Tuning a nanobody against 6-phosphogluconolactonase

The target is a bacterial 6-phosphogluconolactonase, an enzyme of the pentose phosphate pathway. The site considered here is built mostly from helices and their adjoining loops, and it mixes tryptophans and valines with charged side chains and exposed backbone.

The target sequence is: MTCRVQVSDTTEEAVRQAAEAIVRILRDAIEERGWASLALAGGRTPRPLYLQLAQSPYRTAVQWGWIEWFWSDERPVPPDHPDSNYRLAVETLFSRITPPASRIHRLLTELDPREAARLYEATIRRVFGVDPPGIPRFDLILLGMGADGHIASLFPGTAALEEQQRLVVANEVPQLQATRLTFTPPLLRAARAILVLVTGEEKAPAVRDALEGPMDPKRHPAHLLRQVDGQVLWILDRAAASQLISHRESCGSSQPNADLA

The binder is a nanobody of 119 residues, which starts as: QVQLVESGGGVVQPGRSLRLSCAASGFNFGISHMGWYRQAPGKQRELVAYIQYFEGTTRYADSVKGRFTISRDNSKNTMYLQMNSLKPEDTAVYYCARPSYAPGEPNYWGQGTQVTVSS

Predicted starting complex, target first:
Amino acid sequence: MTCRVQVSDTTEEAVRQAAEAIVRILRDAIEERGWASLALAGGRTPRPLYLQLAQSPYRTAVQWGWIEWFWSDERPVPPDHPDSNYRLAVETLFSRITPPASRIHRLLTELDPREAARLYEATIRRVFGVDPPGIPRFDLILLGMGADGHIASLFPGTAALEEQQRLVVANEVPQLQATRLTFTPPLLRAARAILVLVTGEEKAPAVRDALEGPMDPKRHPAHLLRQVDGQVLWILDRAAASQLISHRESCGSSQPNADLA
Amino acid sequence: QVQLVESGGGVVQPGRSLRLSCAASGFNFGISHMGWYRQAPGKQRELVAYIQYFEGTTRYADSVKGRFTISRDNSKNTMYLQMNSLKPEDTAVYYCARPSYAPGEPNYWGQGTQVTVSS
């Protein structure tokens, strides 16, 4: 397990560094394992990243037809809804790189959320060829982080934080008065690589807590990333990193915490 | 114990054909994605062809597309690589592999079979 922190002077440079890392990780996975699994995120931060990946030199830097595409979380809205993470990817990325439709695995949000989560888990297991009790290992999961420290749709105090067996759940999020479809802690922990892109000063307190605070994933969900088996790369702009006490290029956790309450 | 055993390599003239076989044992071949890799002298190992366990989806390196065909027979736990229109640049040791897709599971590789294309 390795954990690295990269701070760029600007948001634009942070996005460029994220694109470089994504290309390298996906190319390595394809060369090593014959295909690559990629879970996308939604929200404001990944939009410029997807636009960047869709342009030169990145558009031609990856064999995009060898990617199996997933999402780490989704809003339970139609796929053409403005809030859909799937729609974001179609508008900013897929329209330009044109991956095969059979390789794009969206959450079926037209169904009851619990059924959608169950079917998505089955799809993940089929694509990876991994039956229970095994946990499929994504080559790359892209994440942002909220000002409250949430990752994917694992919000503070919500039940999905305690999930130990399912790969995907419908999570009730009282803070939003909504249900969210989300990857779970076991699936995140198994990943070969997680890239966390966080920009903006409003995120700075959460970034400091995520990297330097005492382990408490129930209150600070990004702490789950300290338990990832593979590599975690935090890519920050200067504003998001502005409250870090040590200007480090590696995660300075004083101890890994194997016991979670 | 896991075993992957390649066979069918040899020395051939350009334009000729070879068929490689990979006999698998010690794991559930029927639900495993499989690949053929090759390593030429002084070069890094590269993926040649890949086959998924479900739907039979196949993928090929650009350098072999249209000339090589990967297939599998799950009843015999065997994967194949049909290599047509061989070129000198296809000279390499060819490896059968089952990459890992879960934590704690190693990649499995065969010992390799030599293919030499020369006049």

Nothing here has been measured: the structures and all effects on binding are a model's predictions. Residues are numbered sequentially along each chain, without an antibody numbering scheme. Each mutant is made from, and compared with, the best design so far, called the baseline.

In the starting complex, all three of the nanobody's binding loops, CDR1 to CDR3, reach the target. Binder residues His33, Tyr50 and Tyr101 gather around the target's Trp35. CDR2 also meets the target stretch from Arg126 to Gly129, while CDR3 lies against target Val130, Arg137, Ala190 and Arg192.

The mutant with arginine in place of Phe54, in CDR2, shows poorer predicted binding. The phenylalanine ring rests against the target's Arg126 and Val127, whereas the mutant cannot be placed on the target with confidence. A positive charge is probably a poor substitute for a ring lying between a valine and another arginine. Phe54 stays.

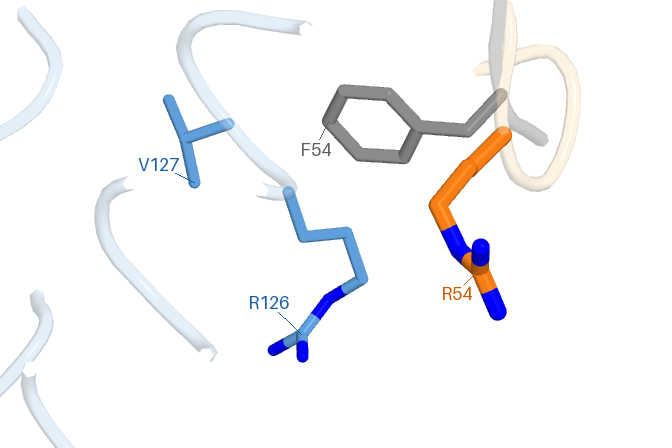
Arginine in place of Phe54 beside target Arg126 and Val127, with the old side chain gray, the new one orange and target residues blue. Only one of the repeated predictions is pictured each time, with dashes for its possible hydrogen bonds; the discussion ignores those that don't recur across predictions.

Leucine in place of Pro103, in CDR3, leaves the binder's modelled hold on the target looser than the baseline's. The proline fits against target Arg137 and Ala190, and no dependable bound arrangement emerges with leucine. Both residues are nonpolar, so the difference may lie in proline's compact shape or in the restraint its ring puts on the backbone.

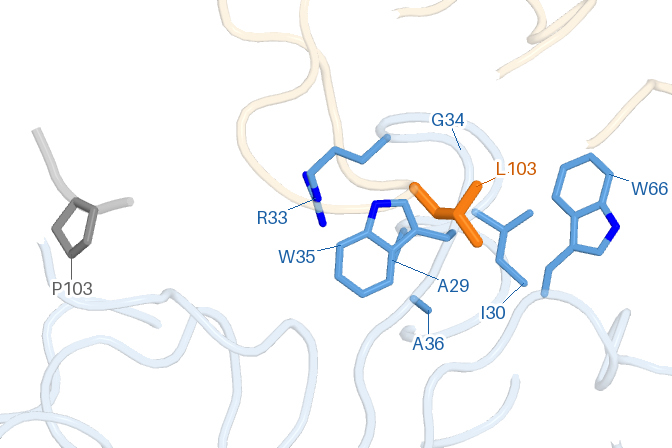
Leucine in place of Pro103, laid onto the baseline's pose, with target Ala29, Ile30, Arg33, Trp35 and Trp66 among the residues drawn.

With glutamine in place of Phe54, predicted binding comes out weaker than for the baseline. The ring that lies on target Arg126 and Val127 is again removed, and again the mutant's placement is uncertain. Since glutamine is neutral, charge repulsion cannot explain both losses at this position. The missing aromatic surface is the likelier common cause.

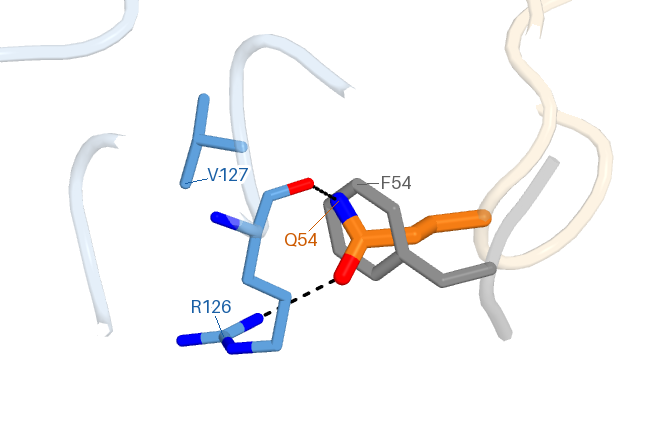
Glutamine in place of Phe54, with target Arg126 and Val127.

The mutant with aspartate in place of Glu55, in CDR2, shows far better predicted binding. Glutamate has no settled partner on the target, but aspartate forms a salt bridge with the target's Arg103. The charge is the same and the side chain is one methylene shorter, which presumably positions the carboxylate better and leaves less flexibility to be lost on pairing. Asp55 enters the baseline.

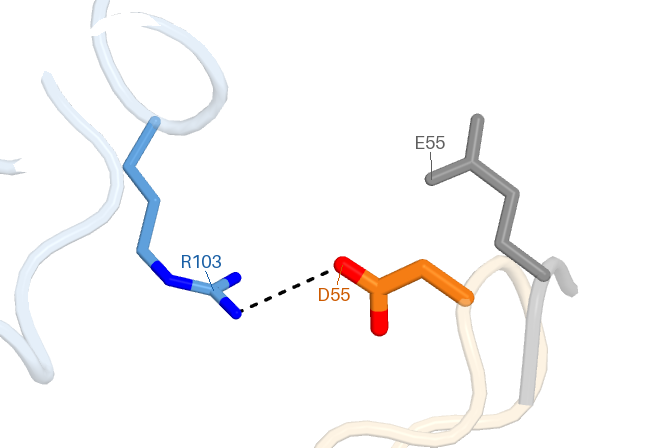
Aspartate in place of Glu55, with target Arg103.

Tryptophan in place of Phe54 leaves the computed hold looser than that of the new baseline. Here the phenylalanine leans on target Val127, and tryptophan does the same, so the contacts do not explain the loss. The larger ring system may simply be harder to accommodate. Phe54 is retained.

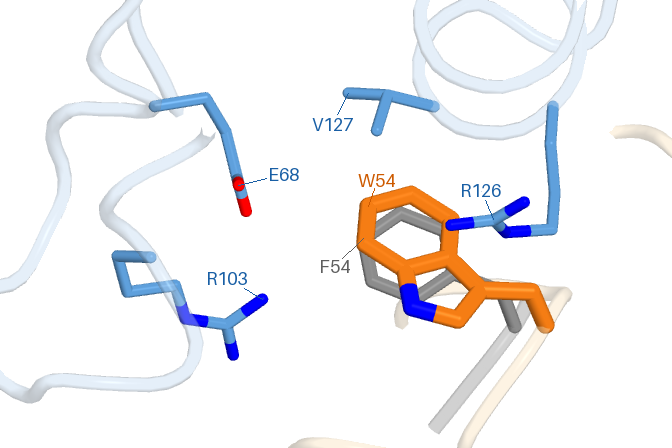
Tryptophan in place of Phe54, with target Glu68, Arg103, Arg126 and Val127.

With glutamine in place of Ser100, in CDR3, predicted binding comes out far weaker than for the baseline. Ser100 hydrogen-bonds to target Arg192 through its backbone, while the mutant has no reliable docked position. Glutamine has the same backbone atoms, but a longer side chain may prevent the loop from bringing them into place.

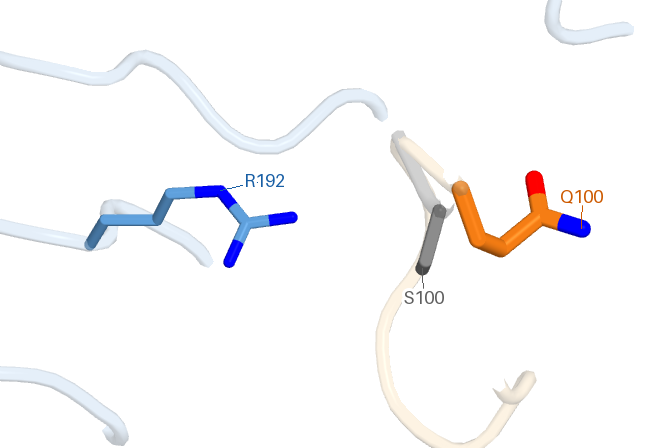
Glutamine in place of Ser100, with target Arg192.

The mutant with aspartate in place of Ser100 shows far poorer binding in the model. An acid might seem a natural partner for target Arg192, yet the complex, with its backbone hydrogen bond to that arginine, is no longer predicted with confidence. Together with the glutamine result, this suggests that the position suits a small, neutral residue. Ser100 stays.

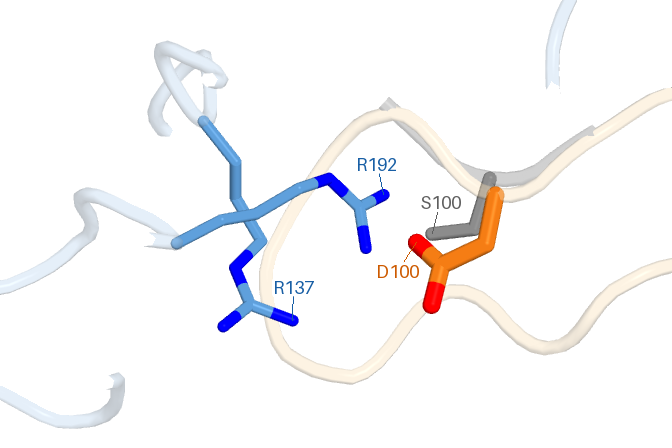
Aspartate in place of Ser100, with target Arg137 and Arg192.

Glycine in place of Pro103 leaves the predicted hold far looser. Glycine has no side chain to set against target Arg137 and Ala190, and how this mutant would sit on the target is unresolved. It also exchanges the most constrained backbone for the freest. That it fares worse than leucine is consistent with proline supplying both nonpolar contact and loop shape.

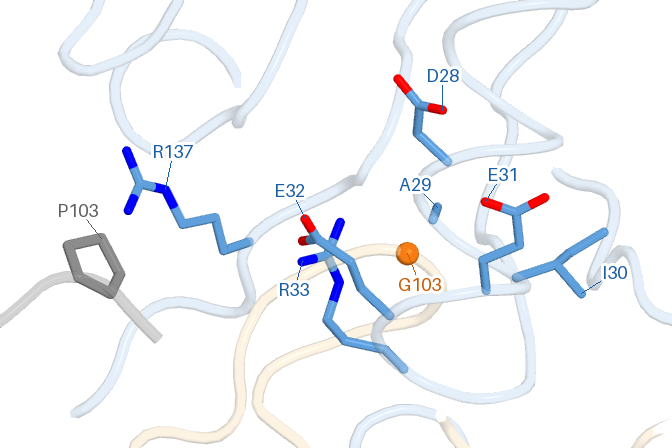
Glycine in place of Pro103, laid onto the baseline's pose, with target Asp28 through Arg33 and Arg137.

With tyrosine in place of Phe54, computed binding comes out about equal to the baseline. Tyrosine keeps the contact with target Val127, lies against Arg126 as well, and hydrogen-bonds to Glu68 and Arg103. These additions bring no net gain, perhaps because the polar groups must give up bonds to water to make them. Across the residues tried here, a single six-membered ring appears to fit best. The baseline keeps phenylalanine.

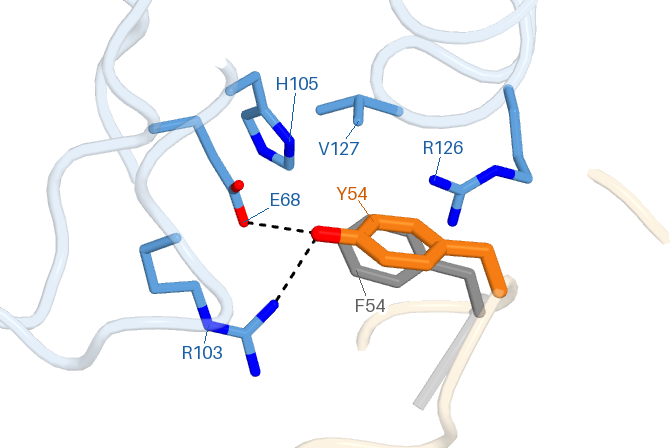
Tyrosine in place of Phe54, with target Glu68, Arg103, His105, Arg126 and Val127.

The mutant with methionine in place of Tyr53, in CDR2, shows far poorer predicted binding. The tyrosine hydrogen-bonds to the backbone of target Arg126 and lies over Arg126 and Gly129. With methionine, the model settles on no trustworthy complex. A flexible thioether offers neither a hydroxyl nor a flat face to cover a glycine, and either loss could matter. Tyr53 remains.

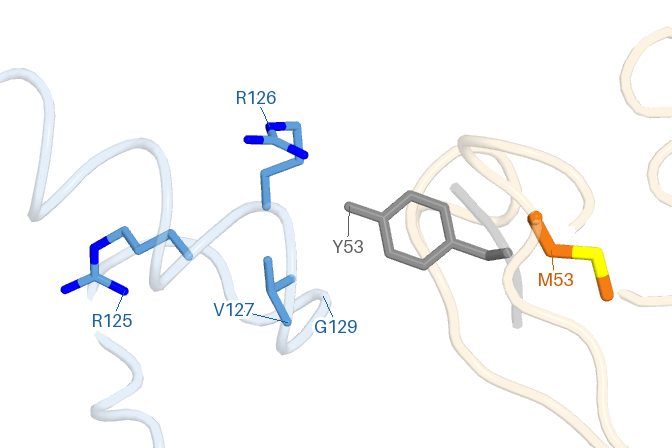
Methionine in place of Tyr53, with target Arg125, Arg126, Val127 and Gly129.

Asparagine in place of Gln52, in CDR2, leaves the modelled hold tighter than the baseline's. Glutamine hydrogen-bonds to target Glu68 and Arg103, whereas the shorter asparagine only grazes Arg103. The contacts alone therefore do not account for the gain. One possibility is that a smaller residue gives Arg103 more room to pair with the binder's Asp55. Asn52 joins Asp55 in the baseline.

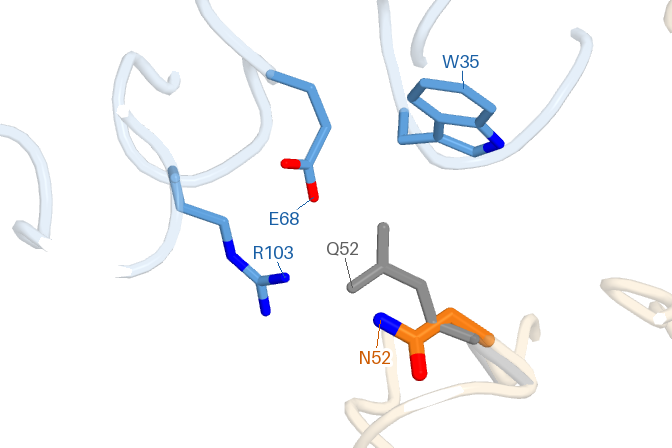
Asparagine in place of Gln52, with target Trp35, Glu68 and Arg103.

With arginine in place of Tyr101, in CDR3, predicted binding comes out about level with the baseline. Tyrosine presses against target Trp35 and hydrogen-bonds to it. Arginine instead bonds to the backbone of target Gly129 and lies along Val130, while the binder's Ala102 loses its own contact with that valine. The hydrogen bond between the backbones of binder position 101 and target Arg137 survives. Gains and losses seem to cancel, and Tyr101 is kept.

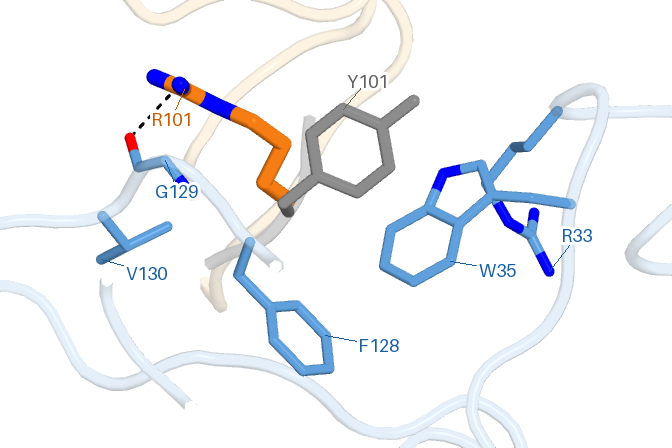
Arginine in place of Tyr101, with target Arg33, Trp35, Phe128, Gly129 and Val130.

The mutant with threonine in place of Ile31, in CDR1, shows better predicted binding. Isoleucine only brushes target Gly129 and Asp131, and threonine keeps just a light touch on Gly129, so no new contact explains the result. A smaller, polar side chain may be more comfortable at the rim of the interface, where a hydrophobic one finds little to bury itself against. Thr31 is carried forward with Asn52 and Asp55.

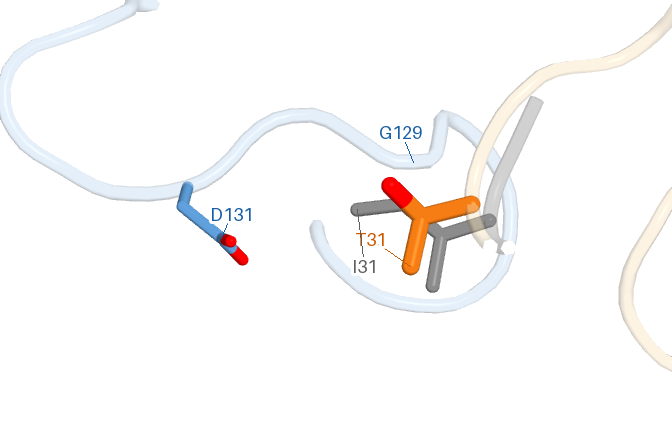
Threonine in place of Ile31, with target Gly129 and Asp131.

Arginine in place of Tyr101, now on the baseline containing Thr31, leaves the expected hold about as it was. Arginine again trades target Trp35 for Gly129 and Val130 and preserves the backbone bond to Arg137. The binder's Ala102 again parts from Val130, and this time its Tyr50 also loses a hydrogen bond to target Trp35. The repeated tie suggests that position 101 has two comparable ways of engaging the site. Tyrosine stays.

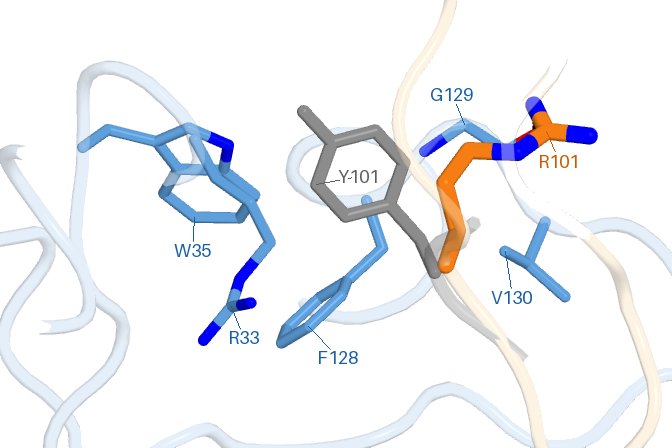
Arginine in place of Tyr101 in the Thr31 design, with target Arg33, Trp35, Phe128, Gly129 and Val130.

With serine in place of Thr57, in CDR2, predicted binding comes out weaker than for the baseline. Both residues hydrogen-bond to target Arg103, so the contacts leave the difference unexplained. Threonine's extra methyl group may help orient its hydroxyl or steady the local backbone. Thr57 is retained.

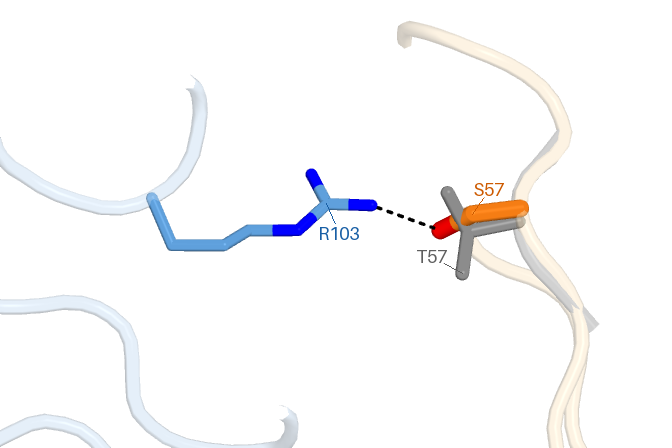
Serine in place of Thr57, with target Arg103.

The best design overall carries threonine in place of Ile31, asparagine in place of Gln52 and aspartate in place of Glu55. It is predicted to bind far better than the starting nanobody, and its interface is modelled with confidence.

Its sequence is: QVQLVESGGGVVQPGRSLRLSCAASGFNFGTSHMGWYRQAPGKQRELVAYINYFDGTTRYADSVKGRFTISRDNSKNTMYLQMNSLKPEDTAVYYCARPSYAPGEPNYWGQGTQVTVSS

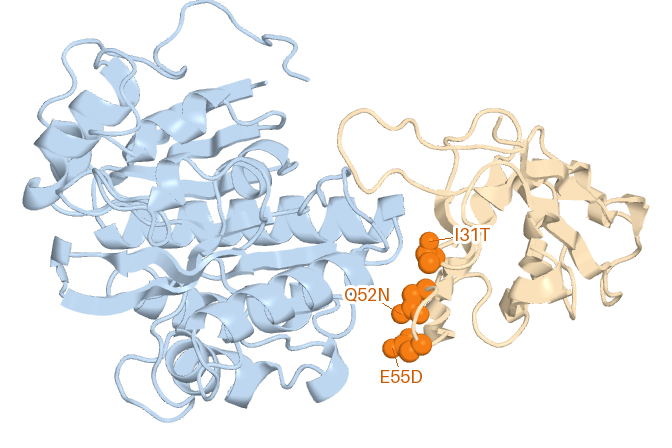
The whole final complex, with the target pale blue, the binder pale orange and the binder's changed side chains, Thr31, Asn52 and Asp55, as orange spheres.

The predictions favor a binder that surrounds the target's Trp35 with the rings of His33, Tyr50 and Tyr101, although arginine serves about as well at position 101. They also favor hydrogen bonds to exposed target backbone, as from His33 to Val127, Tyr37 to Glu32 and Arg59 to Gly65. The roles of binder His33, Tyr37, Tyr50 and Arg59 rest on the modelled structure alone, since no mutation tests them.

In CDR2, the predictions favor a short acid at position 55 to pair with the target's Arg103, supported by threonine at 57 and the shorter amide, asparagine, at 52. Against the target stretch from Arg126 to Gly129, they prefer tyrosine at binder position 53 and phenylalanine or tyrosine at 54. CDR3 does best with a small serine at 100, its backbone bonded to target Arg192, and a rigid proline at 103, set against target Arg137 and Ala190. At the rim, polar threonine is preferred to isoleucine at binder position 31.

The binder changes to avoid, on these predictions, are glutamine or aspartate at 100, glycine or leucine at 103, methionine at 53, serine at 57, and either a flexible polar chain or the bulkier tryptophan at 54. At this site, the length and shape of a side chain appear to matter more than the extra hydrogen bonds it can offer.